# Reshaping a nanobody's interface with a sigma-70 region 2 protein

The target is an RNA polymerase sigma-70 region 2 domain-containing protein from Bacteroidota.

Target sequence: MTISEYNSCVDSFSDGVYRFILKNLKDTEVAHDIVQESFLKLWIKRKEVDSSKGKSYLFTTAYHTMIDYIRKNSRSIFEVTP

Starting nanobody, numbered sequentially along the chain: EVQLVESGGGLVQTGGSLRLSCTASGSISSLHTVGWYRQVPGTQYELVAGITRRGFAVYEDSVKGRFTISRDNAKNTLYLQMNSLKPEDTGMYYCAGSKFGSFDWSWGQGTQVTVSS

The two are predicted to dock like this:
Amino acid sequence: MTISEYNSCVDSFSDGVYRFILKNLKDTEVAHDIVQESFLKLWIKRKEVDSSKGKSYLFTTAYHTMIDYIRKNSRSIFEVTP
Amino acid sequence: EVQLVESGGGLVQTGGSLRLSCTASGSISSLHTVGWYRQVPGTQYELVAGITRRGFAVYEDSVKGRFTISRDNAKNTLYLQMNSLKPEDTGMYYCAGSKFGSFDWSWGQGTQVTVSS
């Protein structure tokens, strides 16, 4: 996808991706970071991602990024000694 | 409104180094993502490196291992350390940022980097 197509994709879907992540996580700052990380990941892969698949790529990437975050926090919780 | 000012560009020989600086007129911490873009005349802008507030950094494949992005929120400054420069790195470099949930990137005026062969 082109730079213009990337910017349109981010403009069109950022709020939807954010709300999707926020619905599963209660931390607004983490949700924003996951959204931003997902867009940076799309940018790096933009030459391989067709513009018609930008939405699905963003939501899939955000989902996987969120799951990785949750798994890290679960392990950290078990390792913390109160 | 955050305004961004780039500095540190110049003329350097192949294999040389430059450090770009980007100073914000407002709080750079209000931008969720900040980064460096470049444009070779007659081409599209491309992200060179980006960094989130939590410190997650990404790099374009062609600069990975040679460039390092960092941000200093206390000094309101974003840096790009560019090592092992190549003629292909020649271009206008822009500092840019993104506000929460928005794609209104705040672009600077740019700083020219020229790498002679």

Every structure and every verdict on binding here comes from prediction, and none has been measured.

## 1. What does S98L do in CDR3?

Result: S98L ranks level with the starting design, which remains the template, the best design so far. Serine and leucine both only graze target Q36, so the larger, greasier side chain seems to find nothing to bury itself against in this pose.

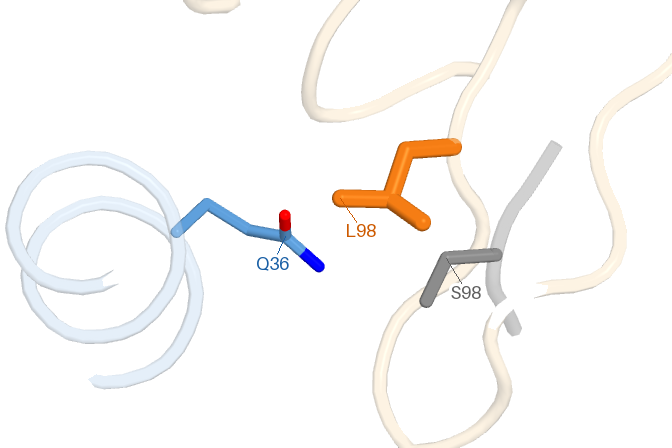
S98L beside target Q36, with the old side chain in gray, the new one in orange and the target in blue. Here and below, any dashes link polar atoms that lie close in one sampled model; only those that persist from model to model count as bonds in the text.

## 2. How do Y59I, S98N and F103L fare together?

Result: The triple mutant ranks lower than the template and is dropped. In the template, binder F103 rests against target S14 and F39, while Y59 and S98 just brush target I44 and Q36, respectively. The mutant cannot be placed reliably on the target. Losing the F103 ring may contribute, but the three effects cannot be separated.

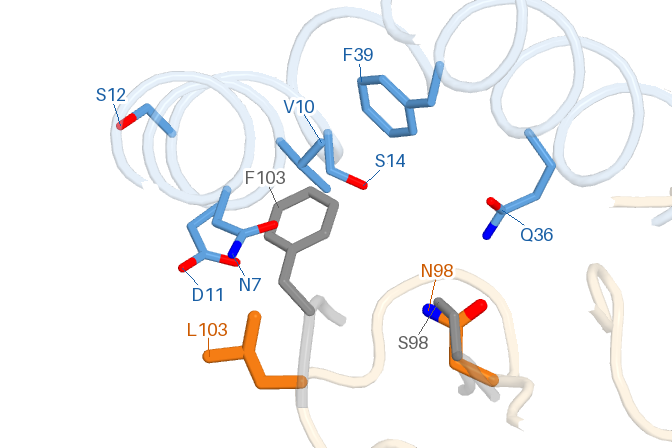
F103L and S98N, with target residues including D11, S14, Q36 and F39.

## 3. What happens when CDR2 takes G50P, R54Y and V58I?

Result: This set comes out behind in the prediction. Before the change, binder R54 lies against target D33, V58 sits on target L40 and I44, and G50 skims L40. Afterward there is no dependable pose to inspect. Proline restricts the backbone, tyrosine removes a positive charge and isoleucine adds bulk, any of which could matter.

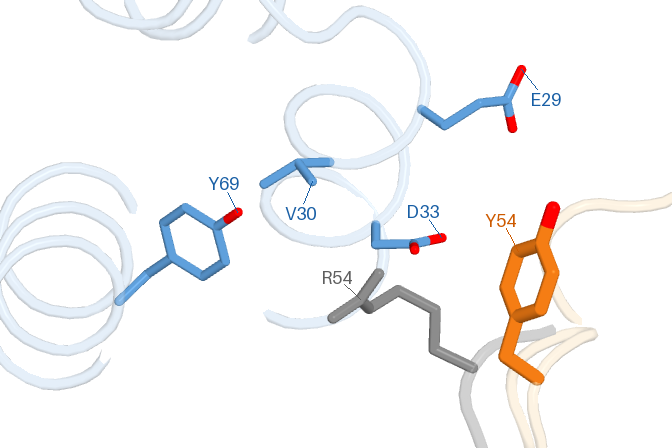
R54Y, with the mutant laid onto the template's pose, near target E29, V30, D33 and Y69.

## 4. What comes of trading a ring for a charge with F103K?

Result: F103K makes no real difference to the ranking and is not kept. Phenylalanine contacts target S14 and F39, whereas lysine lies along target D11 and forms a salt bridge with it. The charge pair may roughly repay the lost packing, so this position does not appear to need an aromatic ring.

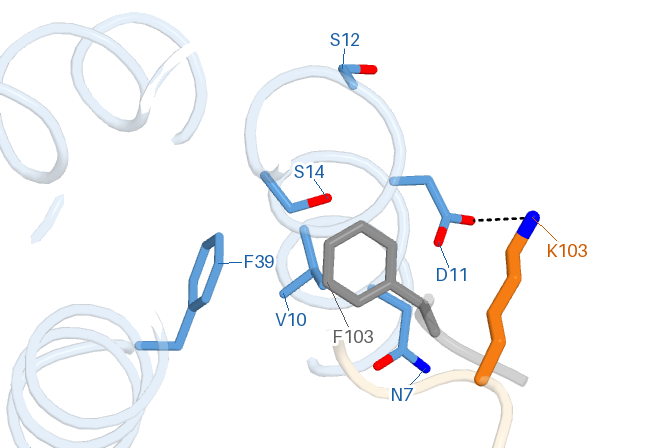
F103K among target residues including D11, S14 and F39.

## 5. What does R54Y do alone?

Result: R54Y is a predicted loss. Binder R54 leans on target D33, but with tyrosine the nanobody has no convincing placement. Target E29 is also nearby, and this acidic stretch plausibly suits a flexible, positive side chain better than a neutral ring. The substitution could account for mutant 3, though that does not clear its companions there.

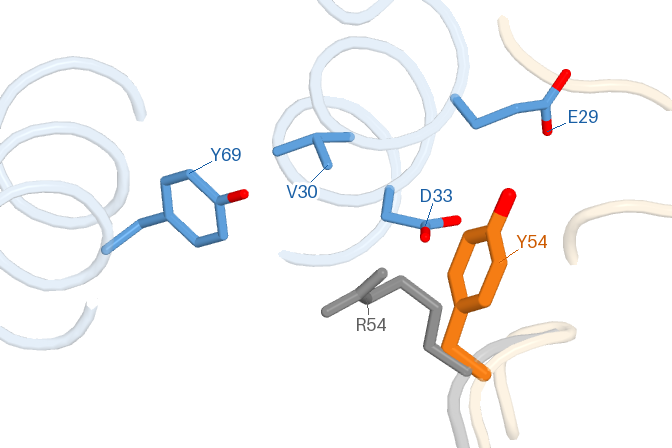
R54Y alone, overlaid on the template's pose beside target E29, V30, D33 and Y69.

## 6. Where do R53H, R54N and F103M land?

Result: Together they score below the template. The original residues supply a salt bridge from binder R53 to target E29, contact between R54 and target D33, and packing of F103 on target S14 and F39. The mutant's pose is too uncertain to read. Removing both arginines beside an acidic patch is a reasonable suspect, though no single substitution is isolated.

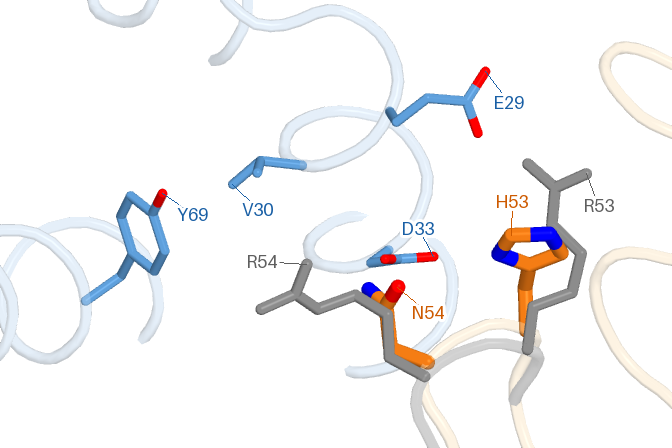
R54N and R53H, laid onto the template's pose, with target E29, V30, D33 and Y69.

## 7. How does CDR2 respond to V58Y?

Result: V58Y ranks lower, so the starting design stays. Binder V58 nestles against target L40 and I44, a hydrophobic pair one helical turn apart. With tyrosine, no trustworthy pose emerges. The likely inference is that a large ring does not fit where the two proteins approach so closely.

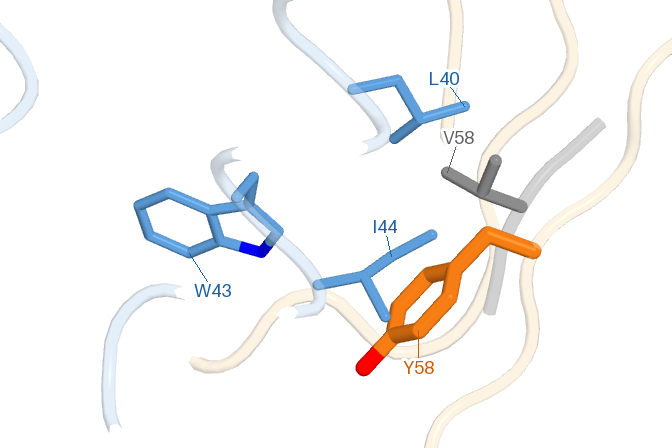
V58Y next to target L40, W43 and I44.

## 8. What is the combined effect of T33N, V58A and F103R?

Result: This mutant comes out ahead in the prediction and becomes the template. Binder T33 hydrogen-bonds to target Q36 and touches L40, while N33 only grazes Q36. Alanine at 58 keeps valine's contacts with target L40 and I44. R103 gives up target S14 and F39 for a faint touch on D11.

Elsewhere, binder F56 gains target L40 and binder F100 gains target V35. A smaller residue at 58 might let the hydrophobic surfaces settle closer, which would fit the V58Y result, but the credit belongs to the trio.

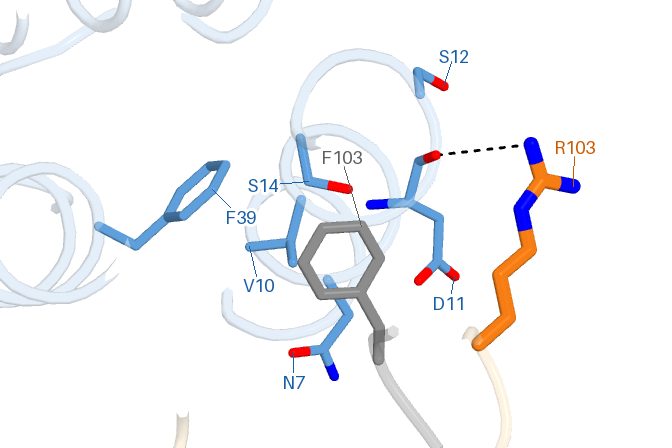
F103R with target residues including D11, S14 and F39.

## 9. What does F100P do in CDR3?

Result: F100P brings a large predicted gain and is carried forward. Binder F100 contacts target Y18, H32 and V35. Proline keeps only target H32, and the nanobody shifts its pose. In CDR1, binder H32 now settles against target S14 and Y18, and binder N33 hydrogen-bonds to S14. Binder R53 loses the packing and salt bridge it has with target D33 in the outgoing template.

Proline itself touches less, so the benefit is probably indirect. Removing the bulky ring or stiffening the loop may let CDR1 move in.

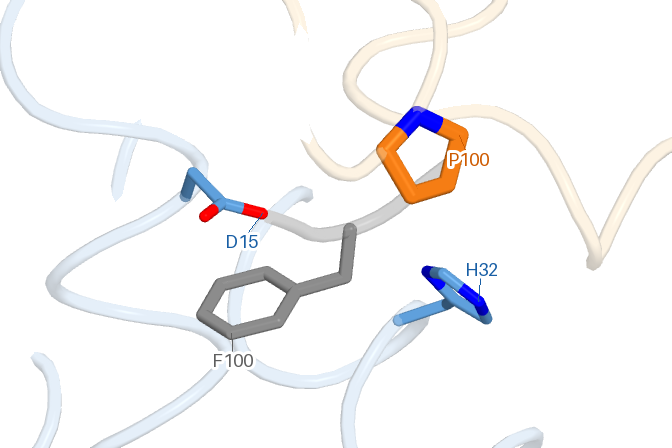
F100P near target D15 and H32, with the old binder laid onto the new pose.

## 10. How do I51Q, Y59L and W105H compare with the template?

Result: They score far below it and are discarded. Binder position 51 keeps its backbone hydrogen bond to target Q36. L59 loses the backbone bond that Y59 makes to target W43, and H105 retains tryptophan's hydrogen bond to target D11 but not its packing on V10. Binder R53 regains its salt bridge to target D33, while R54 loses a backbone bond there.

The lost contacts at either 59 or 105 could be costly, as could a polar glutamine at the normally inward-facing position 51.

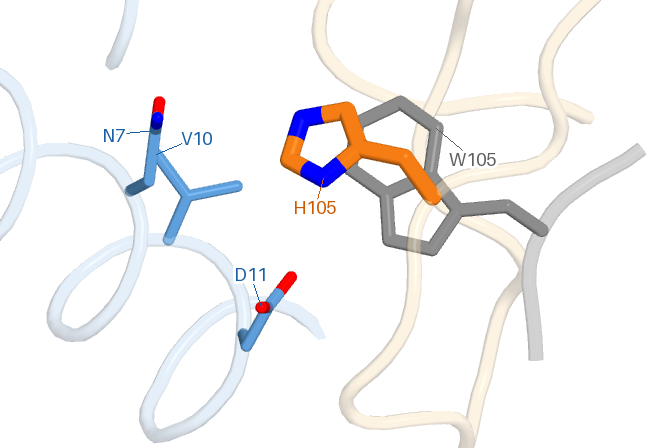
W105H beside target N7, V10 and D11.

## 11. What follows from adding a side chain with G101L?

Result: G101L falls behind in the prediction. Binder G101 hydrogen-bonds through its backbone to target D15, while leucine instead lies against target Y18 and H32. The binder's own H32 loses target S14 and Y18, along with its hydrogen bond to target H32, and picks up Q36. Leucine appears to compete with CDR1 for the same surface, and a restored salt bridge from binder R53 to target D33 does not compensate.

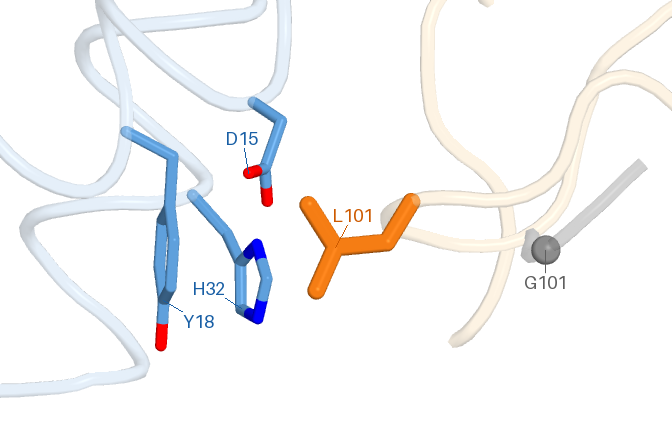
G101L with target D15, Y18 and H32, the old binder superimposed on the new pose.

## 12. What does S98L do on the current template?

Result: S98L ranks higher and joins the template. Binder S98 hardly reaches target S14, but leucine makes hydrophobic contact with target V10. In mutant 1, the same substitution sits by target Q36 and leaves the ranking unchanged. The shifted pose seems to have given it a nonpolar partner, so a neutral substitution can be worth revisiting once a binder moves.

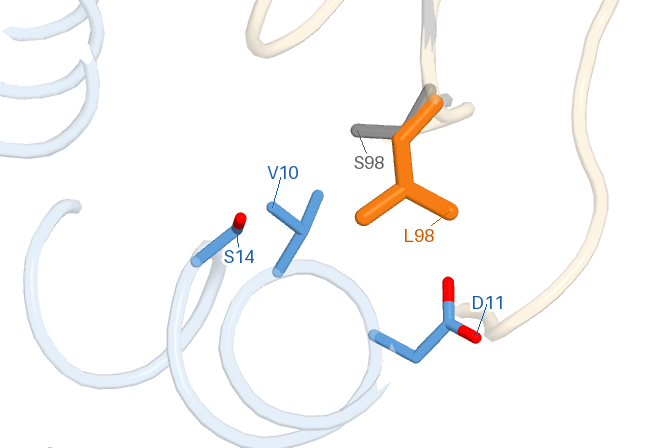
S98L alongside target V10, D11 and S14.

## 13. How does a small polar residue fare in F56S?

Result: F56S is a large predicted loss. Binder F56 spreads across target E37, L40, K41 and I44, whereas serine manages only a glancing contact with L40. A new hydrogen bond from binder Q44 to target S4 does not offset this. The ring probably matters because it covers both the hydrophobic residues and the carbon stems of the charged ones.

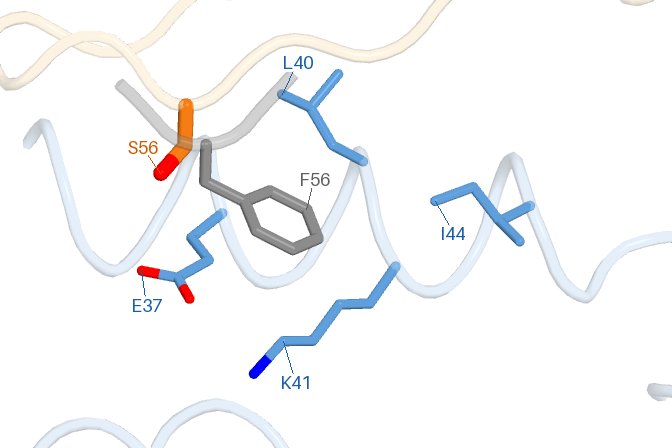
F56S facing target E37, L40, K41 and I44.

## 14. What about a larger ring, F56W?

Result: F56W also ranks far lower than the template. Tryptophan meets target E37, L40, K41 and I44 just as phenylalanine does, so the contacts do not explain the drop. Its larger shape or polar ring nitrogen may fit less well, but that is conjecture.

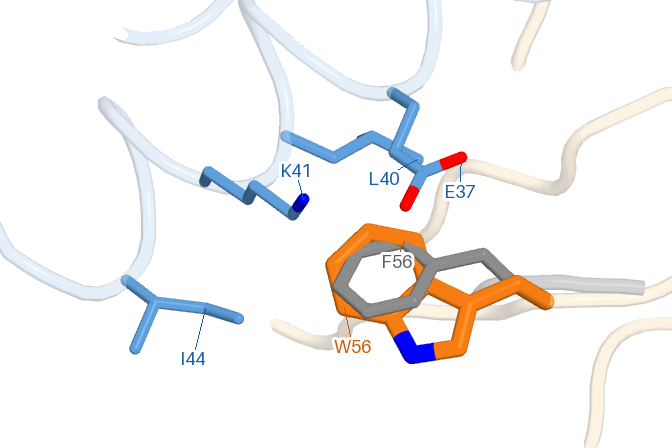
F56W against target E37, L40, K41 and I44.

## 15. What does L31T change in CDR1?

Result: L31T comes out far behind in the prediction. Binder L31 only skims target H32, and threonine adds a backbone hydrogen bond to target Q36. However, binder S29 and H32 both lose their hydrogen bonds to target H32, and binder H32 also leaves target Y18. Leucine may support the loop's shape, a job that a shorter, beta-branched residue could do poorly.

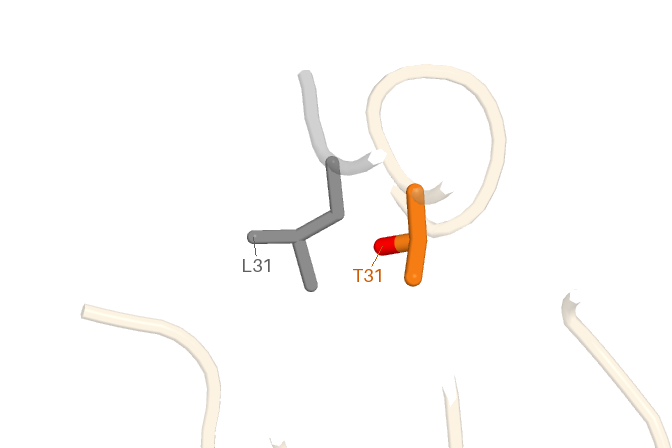
L31T, with no target residue close enough to be drawn.

## 16. Where does the aliphatic option, F56V, rank?

Result: F56V scores far below the template. Like serine, valine gives up the broad contact with target E37, L40, K41 and I44 and merely brushes L40. Binder Q44 gains a hydrogen bond to target S4 and R53 reaches target E29, while binder S29 loses its backbone bond to target H32. Taken together, the replacements at 56 suggest that size and shape matter as well as hydrophobicity.

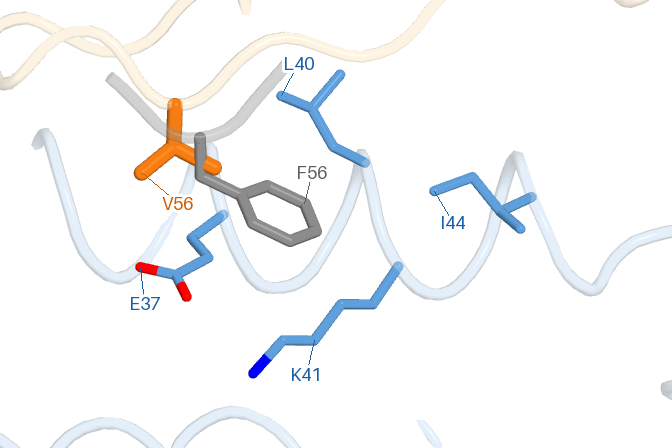
F56V near target E37, L40, K41 and I44.

## 17. What do A57I, K99P and G101L do as a set?

Result: The set is a large predicted loss, and the template stands. Binder position 57 loses its slight touch on target L40, and 99 has no stable target contact before or after. L101 this time keeps the backbone bond to target D15 and also rests against it.

Hydrogen bonds vanish elsewhere, from binder S29 to target H32, N33 to target S14, and Y59 to target W43. Such scattered losses suggest altered loop seating, with no one substitution clearly responsible.

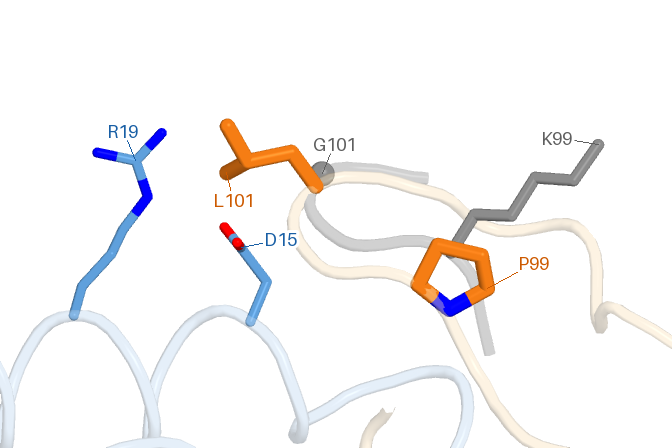
G101L and K99P with target D15 and R19.

## 18. What is the effect of removing a charge with R53S?

Result: R53S roughly ties with the template and is not adopted. Binder R53 holds target D33 through a backbone hydrogen bond, which serine preserves while adding a bond from its side chain. In this pose, position 53 seems to contribute mainly through its backbone and does not appear to need the charge.

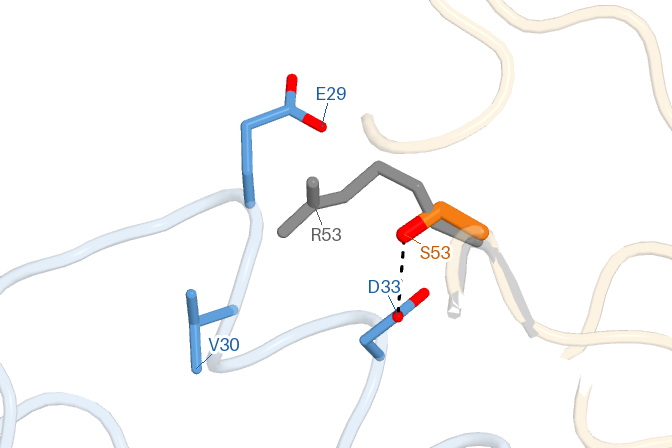
R53S beside target E29, V30 and D33.

## What does this target want from a binder?

The best design overall is mutant 12, carrying T33N, V58A, S98L, F100P and F103R. It ranks far higher than the starting nanobody, and its interface is predicted with moderate confidence.

Final sequence: EVQLVESGGGLVQTGGSLRLSCTASGSISSLHNVGWYRQVPGTQYELVAGITRRGFAAYEDSVKGRFTISRDNAKNTLYLQMNSLKPEDTGMYYCAGLKPGSRDWSWGQGTQVTVSS

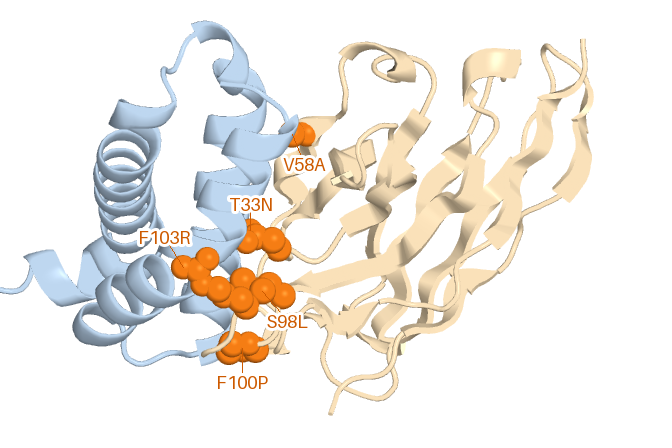
The whole final complex, with the target in pale blue, the binder in pale orange and side chains that differ from the start as orange spheres.

The predictions favor a closely fitted hydrophobic cover over target L40 and I44. Phenylalanine at binder 56 far outranks serine, valine and tryptophan. A small residue suits 58, although alanine is only tested alongside other substitutions. Nearby, binder L47, E60 and the Y59 backbone engage target W43, and binder D61 pairs with target R46 and K47.

At the acidic target residues D33 and E37, the favored design keeps binder R54, which forms salt bridges to both, while position 53 tolerates serine. Target V10 is covered by nonpolar surface from binder L98 and W105, and the tryptophan also hydrogen-bonds to target D11.

The predictions also favor loops that let binder H32 and N33 reach the surface around target S14 and Y18. That means proline at binder 100, leucine at 31 and glycine at 101, whose backbone bonds to target D15. They argue against bulk at 101, threonine at 31, resizing F56 and, at least in the starting pose, tyrosine at 54 or 58. A new local contact can still mean a predicted loss when CDR1 gives up its own contacts in exchange.